The target, elongation factor 1-beta from an unclassified Methanomassiliicoccales archaeon: MGQVASVHTLMSEDPDFNYEKLGNDLQSLVPSGIKVIRTEVKPLAFGLKMLEVTCIMQDAAGLIEELEKVYSSIEGISNVEVKEVGLI

The starting antibody Fv: VH: DVQLKQSGSSLVQPSQSLSVTCTVSGFSLTSSALHWVRQSPGKGLEWLGVIFLSGSTLYNAAFISRLSITKDNSKSQVFFKMNSLQARDTAIYYCARLKKTPNQEGAIDYWGQGTSVTVSS VL: DIQVTQTPSSLSASLGGKVTITCKTSQDVGNFLAWYQHKPGKGPRLLIHYADKLQPGIPSRFSGSGSGRDYSFSISNLEPEDIATYYCLQYLEVGTFGGGTKLEIK

Predicted structure:
Amino acid sequence: MGQVASVHTLMSEDPDFNYEKLGNDLQSLVPSGIKVIRTEVKPLAFGLKMLEVTCIMQDAAGLIEELEKVYSSIEGISNVEVKEVGLI
Amino acid sequence: DVQLKQSGSSLVQPSQSLSVTCTVSGFSLTSSALHWVRQSPGKGLEWLGVIFLSGSTLYNAAFISRLSITKDNSKSQVFFKMNSLQARDTAIYYCARLKKTPNQEGAIDYWGQGTSVTVSS
Amino acid sequence: DIQVTQTPSSLSASLGGKVTITCKTSQDVGNFLAWYQHKPGKGPRLLIHYADKLQPGIPSRFSGSGSGRDYSFSISNLEPEDIATYYCLQYLEVGTFGGGTKLEIK
């Protein structure tokens, strides 16, 4: 019955990508049962940026993998990396 | 096996244009951005611009009015063009690639052989 | 564009000694600052990226530090091969090199 927190980074190679809009839309994009609790736009090199996303969900098999599939399907996102996944 | 090969040295008359082609191998222009840097006797190193995977560009403000970077992914080539050269533009011009790191913190670390450009006075 | 002021423009030091070079930026660059060695007839060599991360194969006598708008680079235990010009590069946005520091060893 434990909960899991995940932290991922979503990155685009488009210097004009609208990370703030993505952050505002993420709750409607993620799988059912996953809550987006934080998004933060962070700088990368040469004017690129990334979105750091924190979610919580129940500890259930396949949920993280399904979340990562959704992240990878977002138009304009070219790289998705896990920063942290753990029981809370 | 990563290589960046540049077109050869040139002598340019004042007001003319410079064109340099960088041909890459060992990686794809659809997965790596390419940067341009020059080294001049008077000013040392200057970063000139970048072309990203998407074809979007970012230029040094001092050069934006006369600089154009384009590419052909299928030929693995990046094309550098600079207009209205003057004596102060005499330099060695380099194409270069960022080393990718997991944290996306990497800096430019792979360089072409350089193209020596002399602008006659 | 972000301006970079590198000091000093030149240095003279003894073998086995230590030198420190500084770069100041016109705004916070979030540790997106690198240090390069440049020798005549060769392309630039990346020594340190992200303010303080030493590149593989670079001796540990090279070091970087700093944050925000103020960054430092040091070479300890100077060797004859360290004769070169050193540059910082801020690469948060449009890349900007510092003016360079020419190192001589007496």

The site centers on the target's F46, in a loop between strand residues P43 to A45 and L48. VH H35, W47, L98 and I108 surround its ring with VL Y91, while VL Y91 and L92 form backbone hydrogen bonds with the loop. Nearby, VH reaches the target's M11, E13 and P15.

All structures and binding changes here are computed, not measured. Numbering runs sequentially along each chain, and each trial is compared with the template, the best design so far.

The first trial, VL F32S, removes a ring lying against the target's P43, L44 and A45. Versus the template, it is predicted to bind about equally well. Serine makes no lasting contact, and the pose shifts: VH Q104 leaves the target's M11 while VH E105 meets L44, which may offset the loss.

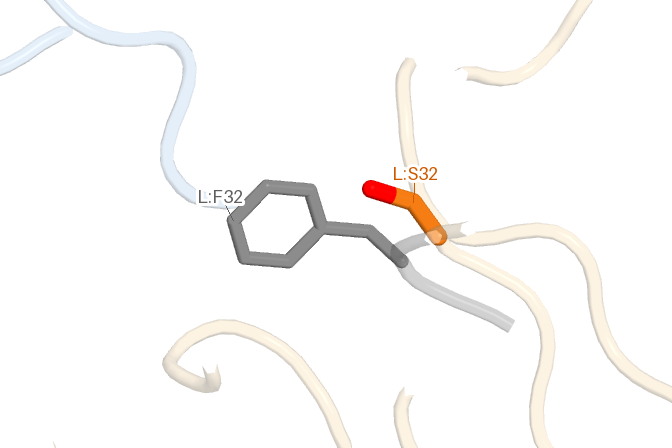
VL F32S, with the old binder overlaid on the new pose and no target residue near enough to draw; close-ups show old side chains gray, new ones orange and target residues blue. Each close-up shows one of several predicted models, with close polar atoms joined by dashes; only those that persist from model to model count as bonds in the text.

VH H35E + VL F32K + VL L89W changes that same ring, a histidine against the target's F46 and a leucine grazing F46. The modeled combination appears to impair binding. No reliable pose emerges. Charges and extra bulk may suit this nonpolar patch poorly, but their effects cannot be separated.

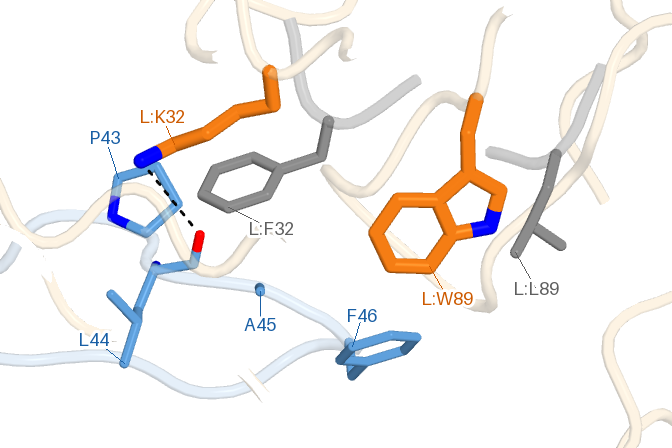
VL F32K and L89W beside the target's P43 to F46.

In VH S56A + VL L89T + VL Y91T, the serine skims the target's P15, the leucine skims F46, and the tyrosine covers A45 and F46. The predicted effect is to reduce binding. The pose is uncertain, so the loss of the tyrosine's broad surface is only one possible cause.

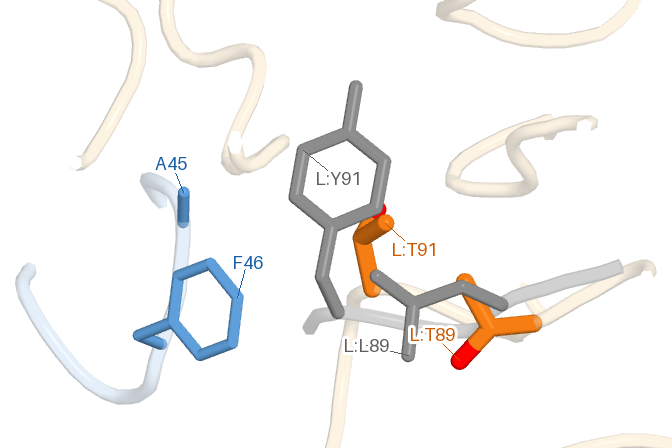
VL Y91T and L89T, overlaid on the earlier pose, with the target's A45 and F46.

VH L98S shortens a CDR-H3 residue that presses on the target's F46. It is predicted to bind far better and becomes the template. Serine has no stable contact, but VH F52 now reaches F46, and VH K100 meets the target's M11 and L44 as VH Q104 leaves M11. The smaller residue probably lets its neighbors resettle.

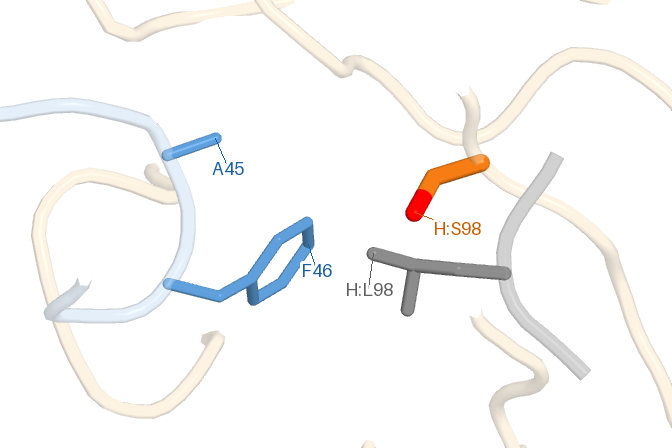
VH L98S near the target's A45 and F46.

VH S98L + VH N103K + VL F32M changes two residues without lasting contacts and the ring on the target's P43 to A45. In the model, this appears to impair binding severely. Without a dependable pose, there are no contacts to explain why.

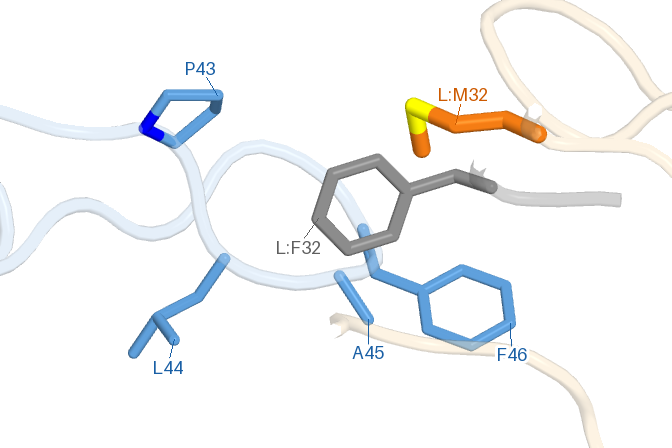
VL F32M, overlaid on the earlier pose, with the target's P43 to F46.

VL F32M alone tests that ring on P43 to A45. Its predicted effect is to reduce binding. Methionine holds only the target's L44, suggesting that it covers less of the strand in this template.

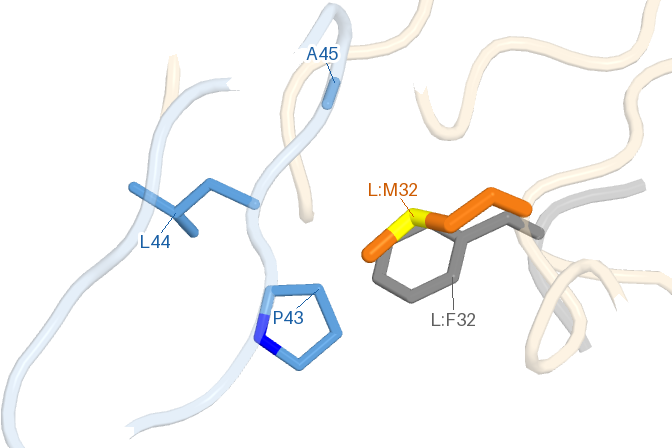
VL F32M with the target's P43, L44 and A45.

VH F52I + VH S54G + VL E93Y replaces a ring against the target's F46 and L48, a serine brushing E13, and a glutamate brushing F46 and G47. The variant is predicted to bind far worse. Its placement is unresolved, and no single mutation can be blamed.

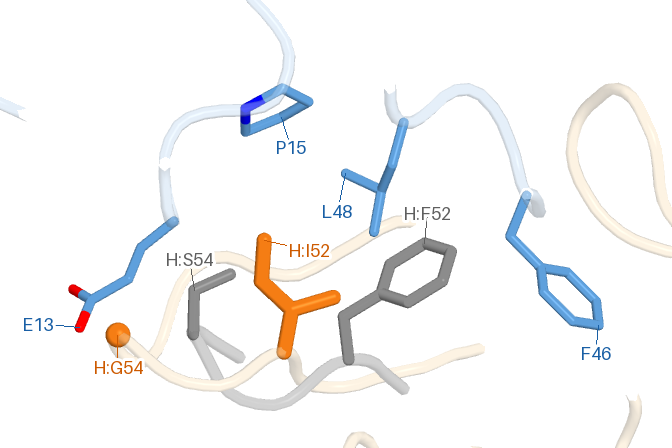
VH F52I and S54G with the target's E13, P15, F46 and L48.

In VH L58V + VH P102N + VL G95S, the proline rests on the target's E81, and the other two lie at the edge of F46. The modeled changes appear to weaken binding. Valine meets the target's P15 and serine meets F46, but asparagine has no lasting contact. VH W47 also loses F46 and VH K100 loses L44, perhaps outweighing the gains.

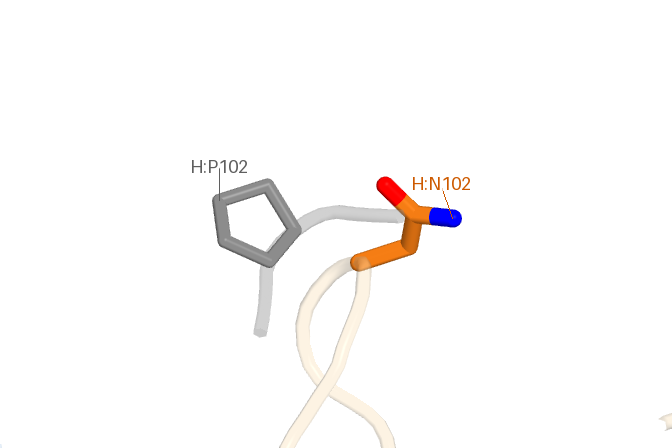
VH P102N, with the old binder overlaid on the new pose and no target residue near enough to draw.

VH S98L + VH K100F + VH N103K changes two residues without stable contacts and K100, which lies on the target's M11 and L44 and forms a salt bridge with E81. The predicted effect is to improve binding, and this becomes the template.

The pose shifts. VH L98 and F100 both meet the target's F46, while VH K103 lies against E81 and hydrogen-bonds to it through the backbone. The target's E13 gains a salt bridge from VH R97 and a backbone hydrogen bond from VH A33, and VH L53 reaches D14. VH F52 and I108 leave F46, and VL F32 leaves A45. Nonpolar cover for the ring and polar partners for the glutamates plausibly explain the gain, though no mutation is isolated.

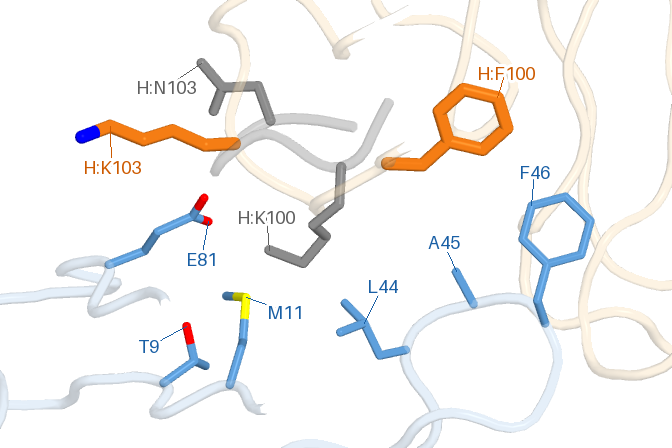
VH K100F and N103K with the target's M11, L44, A45, F46 and E81.

VL Y91L replaces the tyrosine that covers the target's A45 and F46 and bonds to the F46 backbone. It is predicted to bind worse. Leucine keeps these interactions and VL F32 regains A45, so the contacts do not explain the decline.

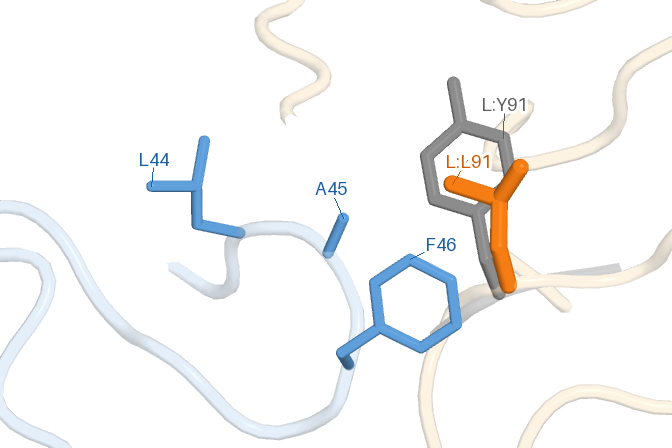
VL Y91L with the target's L44, A45 and F46.

VH K99V + VL F32V + VL Y91I changes the rings on the target's P43 to F46 and a lysine that forms a salt bridge with E13 and a hydrogen bond with N79. The modeled set appears to impair binding greatly. Isoleucine keeps the tyrosine's contacts, VL V32 touches only A45, and VL Y50 bonds to the L44 backbone. VH V99 merely grazes E13, and its lost polar bonds are a likely contributor.

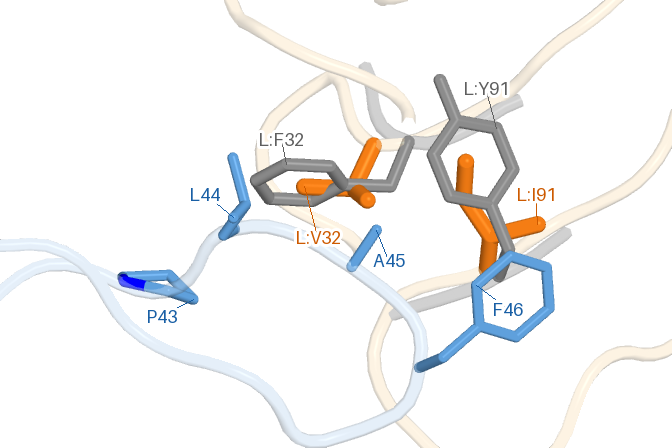
VL Y91I and F32V with the target's P43 to F46.

VH L98F enlarges a residue against the target's F46. The predicted result is reduced binding. The new ring adds A45, VH F100 reaches M11 and L44, and VH Q104 reaches M50. However, VH A33, R97 and L53 lose their new holds on the target's E13 and D14, suggesting that the bulk disturbs that side of the interface.

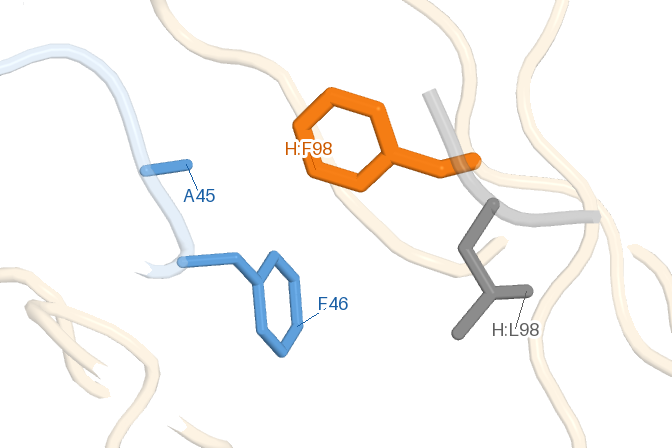
VH L98F with the target's A45 and F46.

VL E93Q neutralizes a residue on the fringe of the target's F46 and G47. It is predicted to bind about equally well, and the template stays. Glutamine is just as peripheral, so the charge seems unimportant.

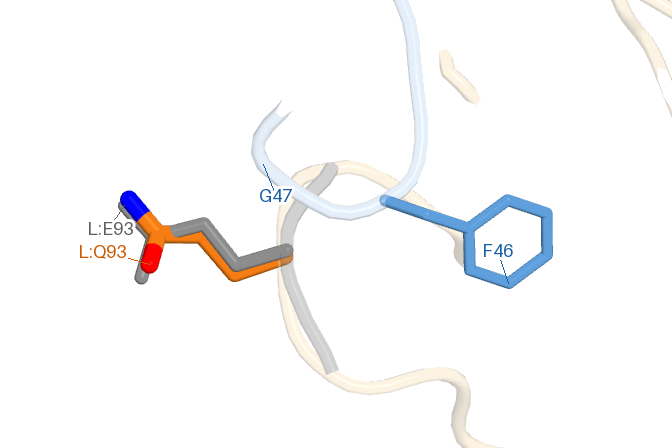
VL E93Q with the target's F46 and G47.

VH S56L enlarges a serine that brushes the target's P15 and D16. In the model, it appears to weaken binding sharply. Leucine only skims E13 to P15. A nonpolar group may be unwelcome beside this acidic loop, but the contacts hardly explain so large an effect.

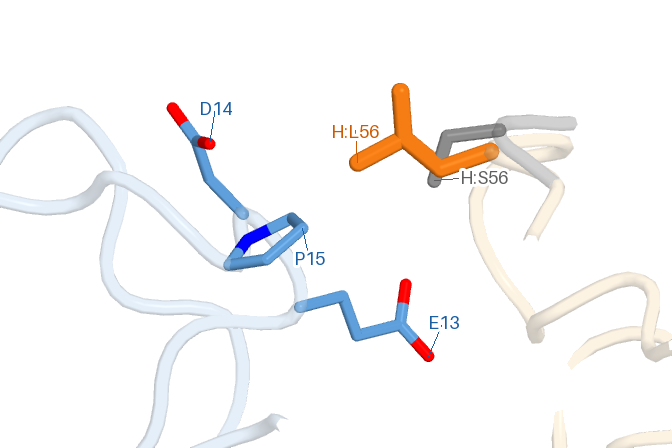
VH S56L, with the old binder overlaid on the new pose, near the target's E13 to P15.

VH F52L removes a ring spanning the target's P15 and L48. The predicted effect is to reduce binding. Leucine keeps L48 but trades P15 for E13. The backbones of VH L53 and S54 bond to E13, and VH K99 pairs with E81, yet the links from VH A33 and R97 to E13 and from L53 to D14 disappear. The ring may support the more favorable arrangement.

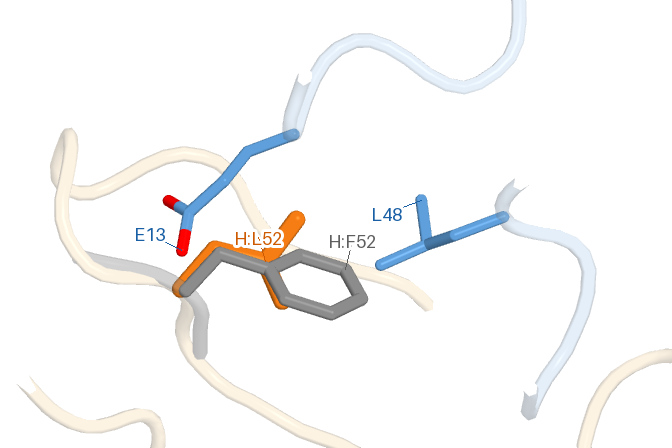
VH F52L, with the old binder overlaid on the new pose, near the target's E13 and L48.

VH K100's replacement is itself tested in VH F100M, which exchanges a ring on the target's F46 for a flexible chain. It is predicted to bind far worse. Methionine still touches F46, but VH R97 loses its salt bridge to E13, and VH K99 loses its packing on E13 and its bond to N79. The ring probably helps position CDR-H3.

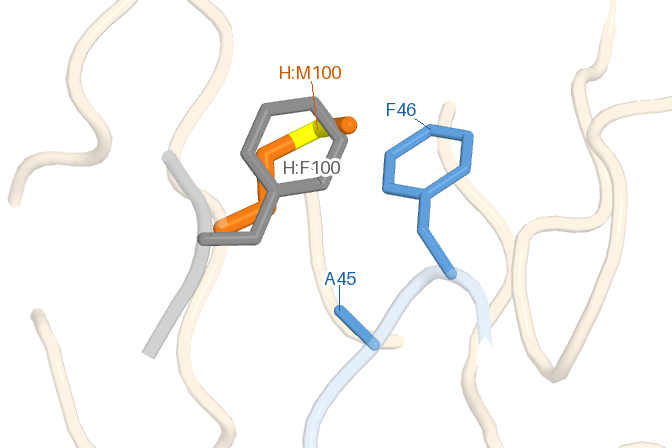
VH F100M with the target's A45 and F46.

VL F32M returns in a template where the phenylalanine touches only the target's P43 and L44. The modeled mutation appears to enhance binding and is kept. Methionine retains both contacts, and VL E93 settles against the target's G47. Unlike in the earlier template, it gives up no part of the strand, which may explain the reversal.

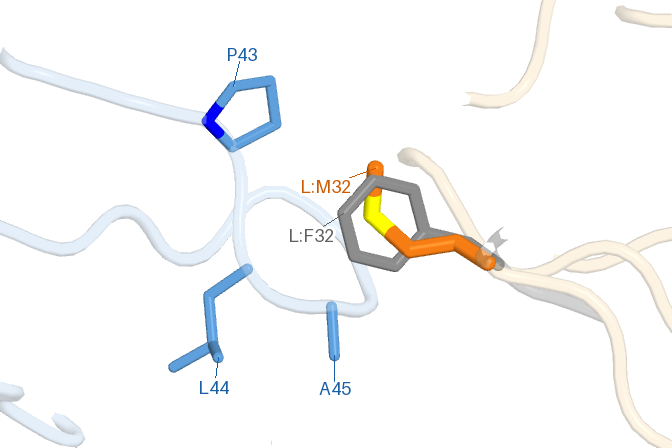
VL F32M with the target's P43, L44 and A45.

The best design is VH K100F + VH N103K + VL F32M, with a confidently modeled interface and far better predicted binding than the start: VH: DVQLKQSGSSLVQPSQSLSVTCTVSGFSLTSSALHWVRQSPGKGLEWLGVIFLSGSTLYNAAFISRLSITKDNSKSQVFFKMNSLQARDTAIYYCARLKFTPKQEGAIDYWGQGTSVTVSS VL: DIQVTQTPSSLSASLGGKVTITCKTSQDVGNMLAWYQHKPGKGPRLLIHYADKLQPGIPSRFSGSGSGRDYSFSISNLEPEDIATYYCLQYLEVGTFGGGTKLEIK

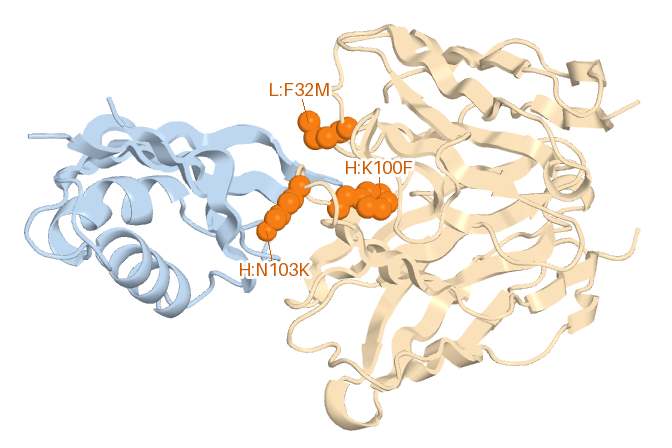
The whole final complex, with the target pale blue, the binder pale orange and side chains that differ from the start as orange spheres.

The predictions favor enclosing the target's F46 with VH H35, W47, L98 and F100 and VL Y91, while VL Y91 and L92 bond to the loop's backbone. They prefer aromatic rings at VH 52, VH 100 and VL 91. They also favor polar partners for the acidic flanks: VH R97 and K99 at the target's E13, and VH T101 hydrogen-bonded to E81 with K103 alongside.

Two positions depend on context. VH 98 favors serine in the starting design, but the best design has leucine, and VL 32 favors methionine only in the remodeled interface. The predictions discourage phenylalanine at VH 98, leucine at VH 56, and extra nonpolar contact gained at the expense of the bonds around E13.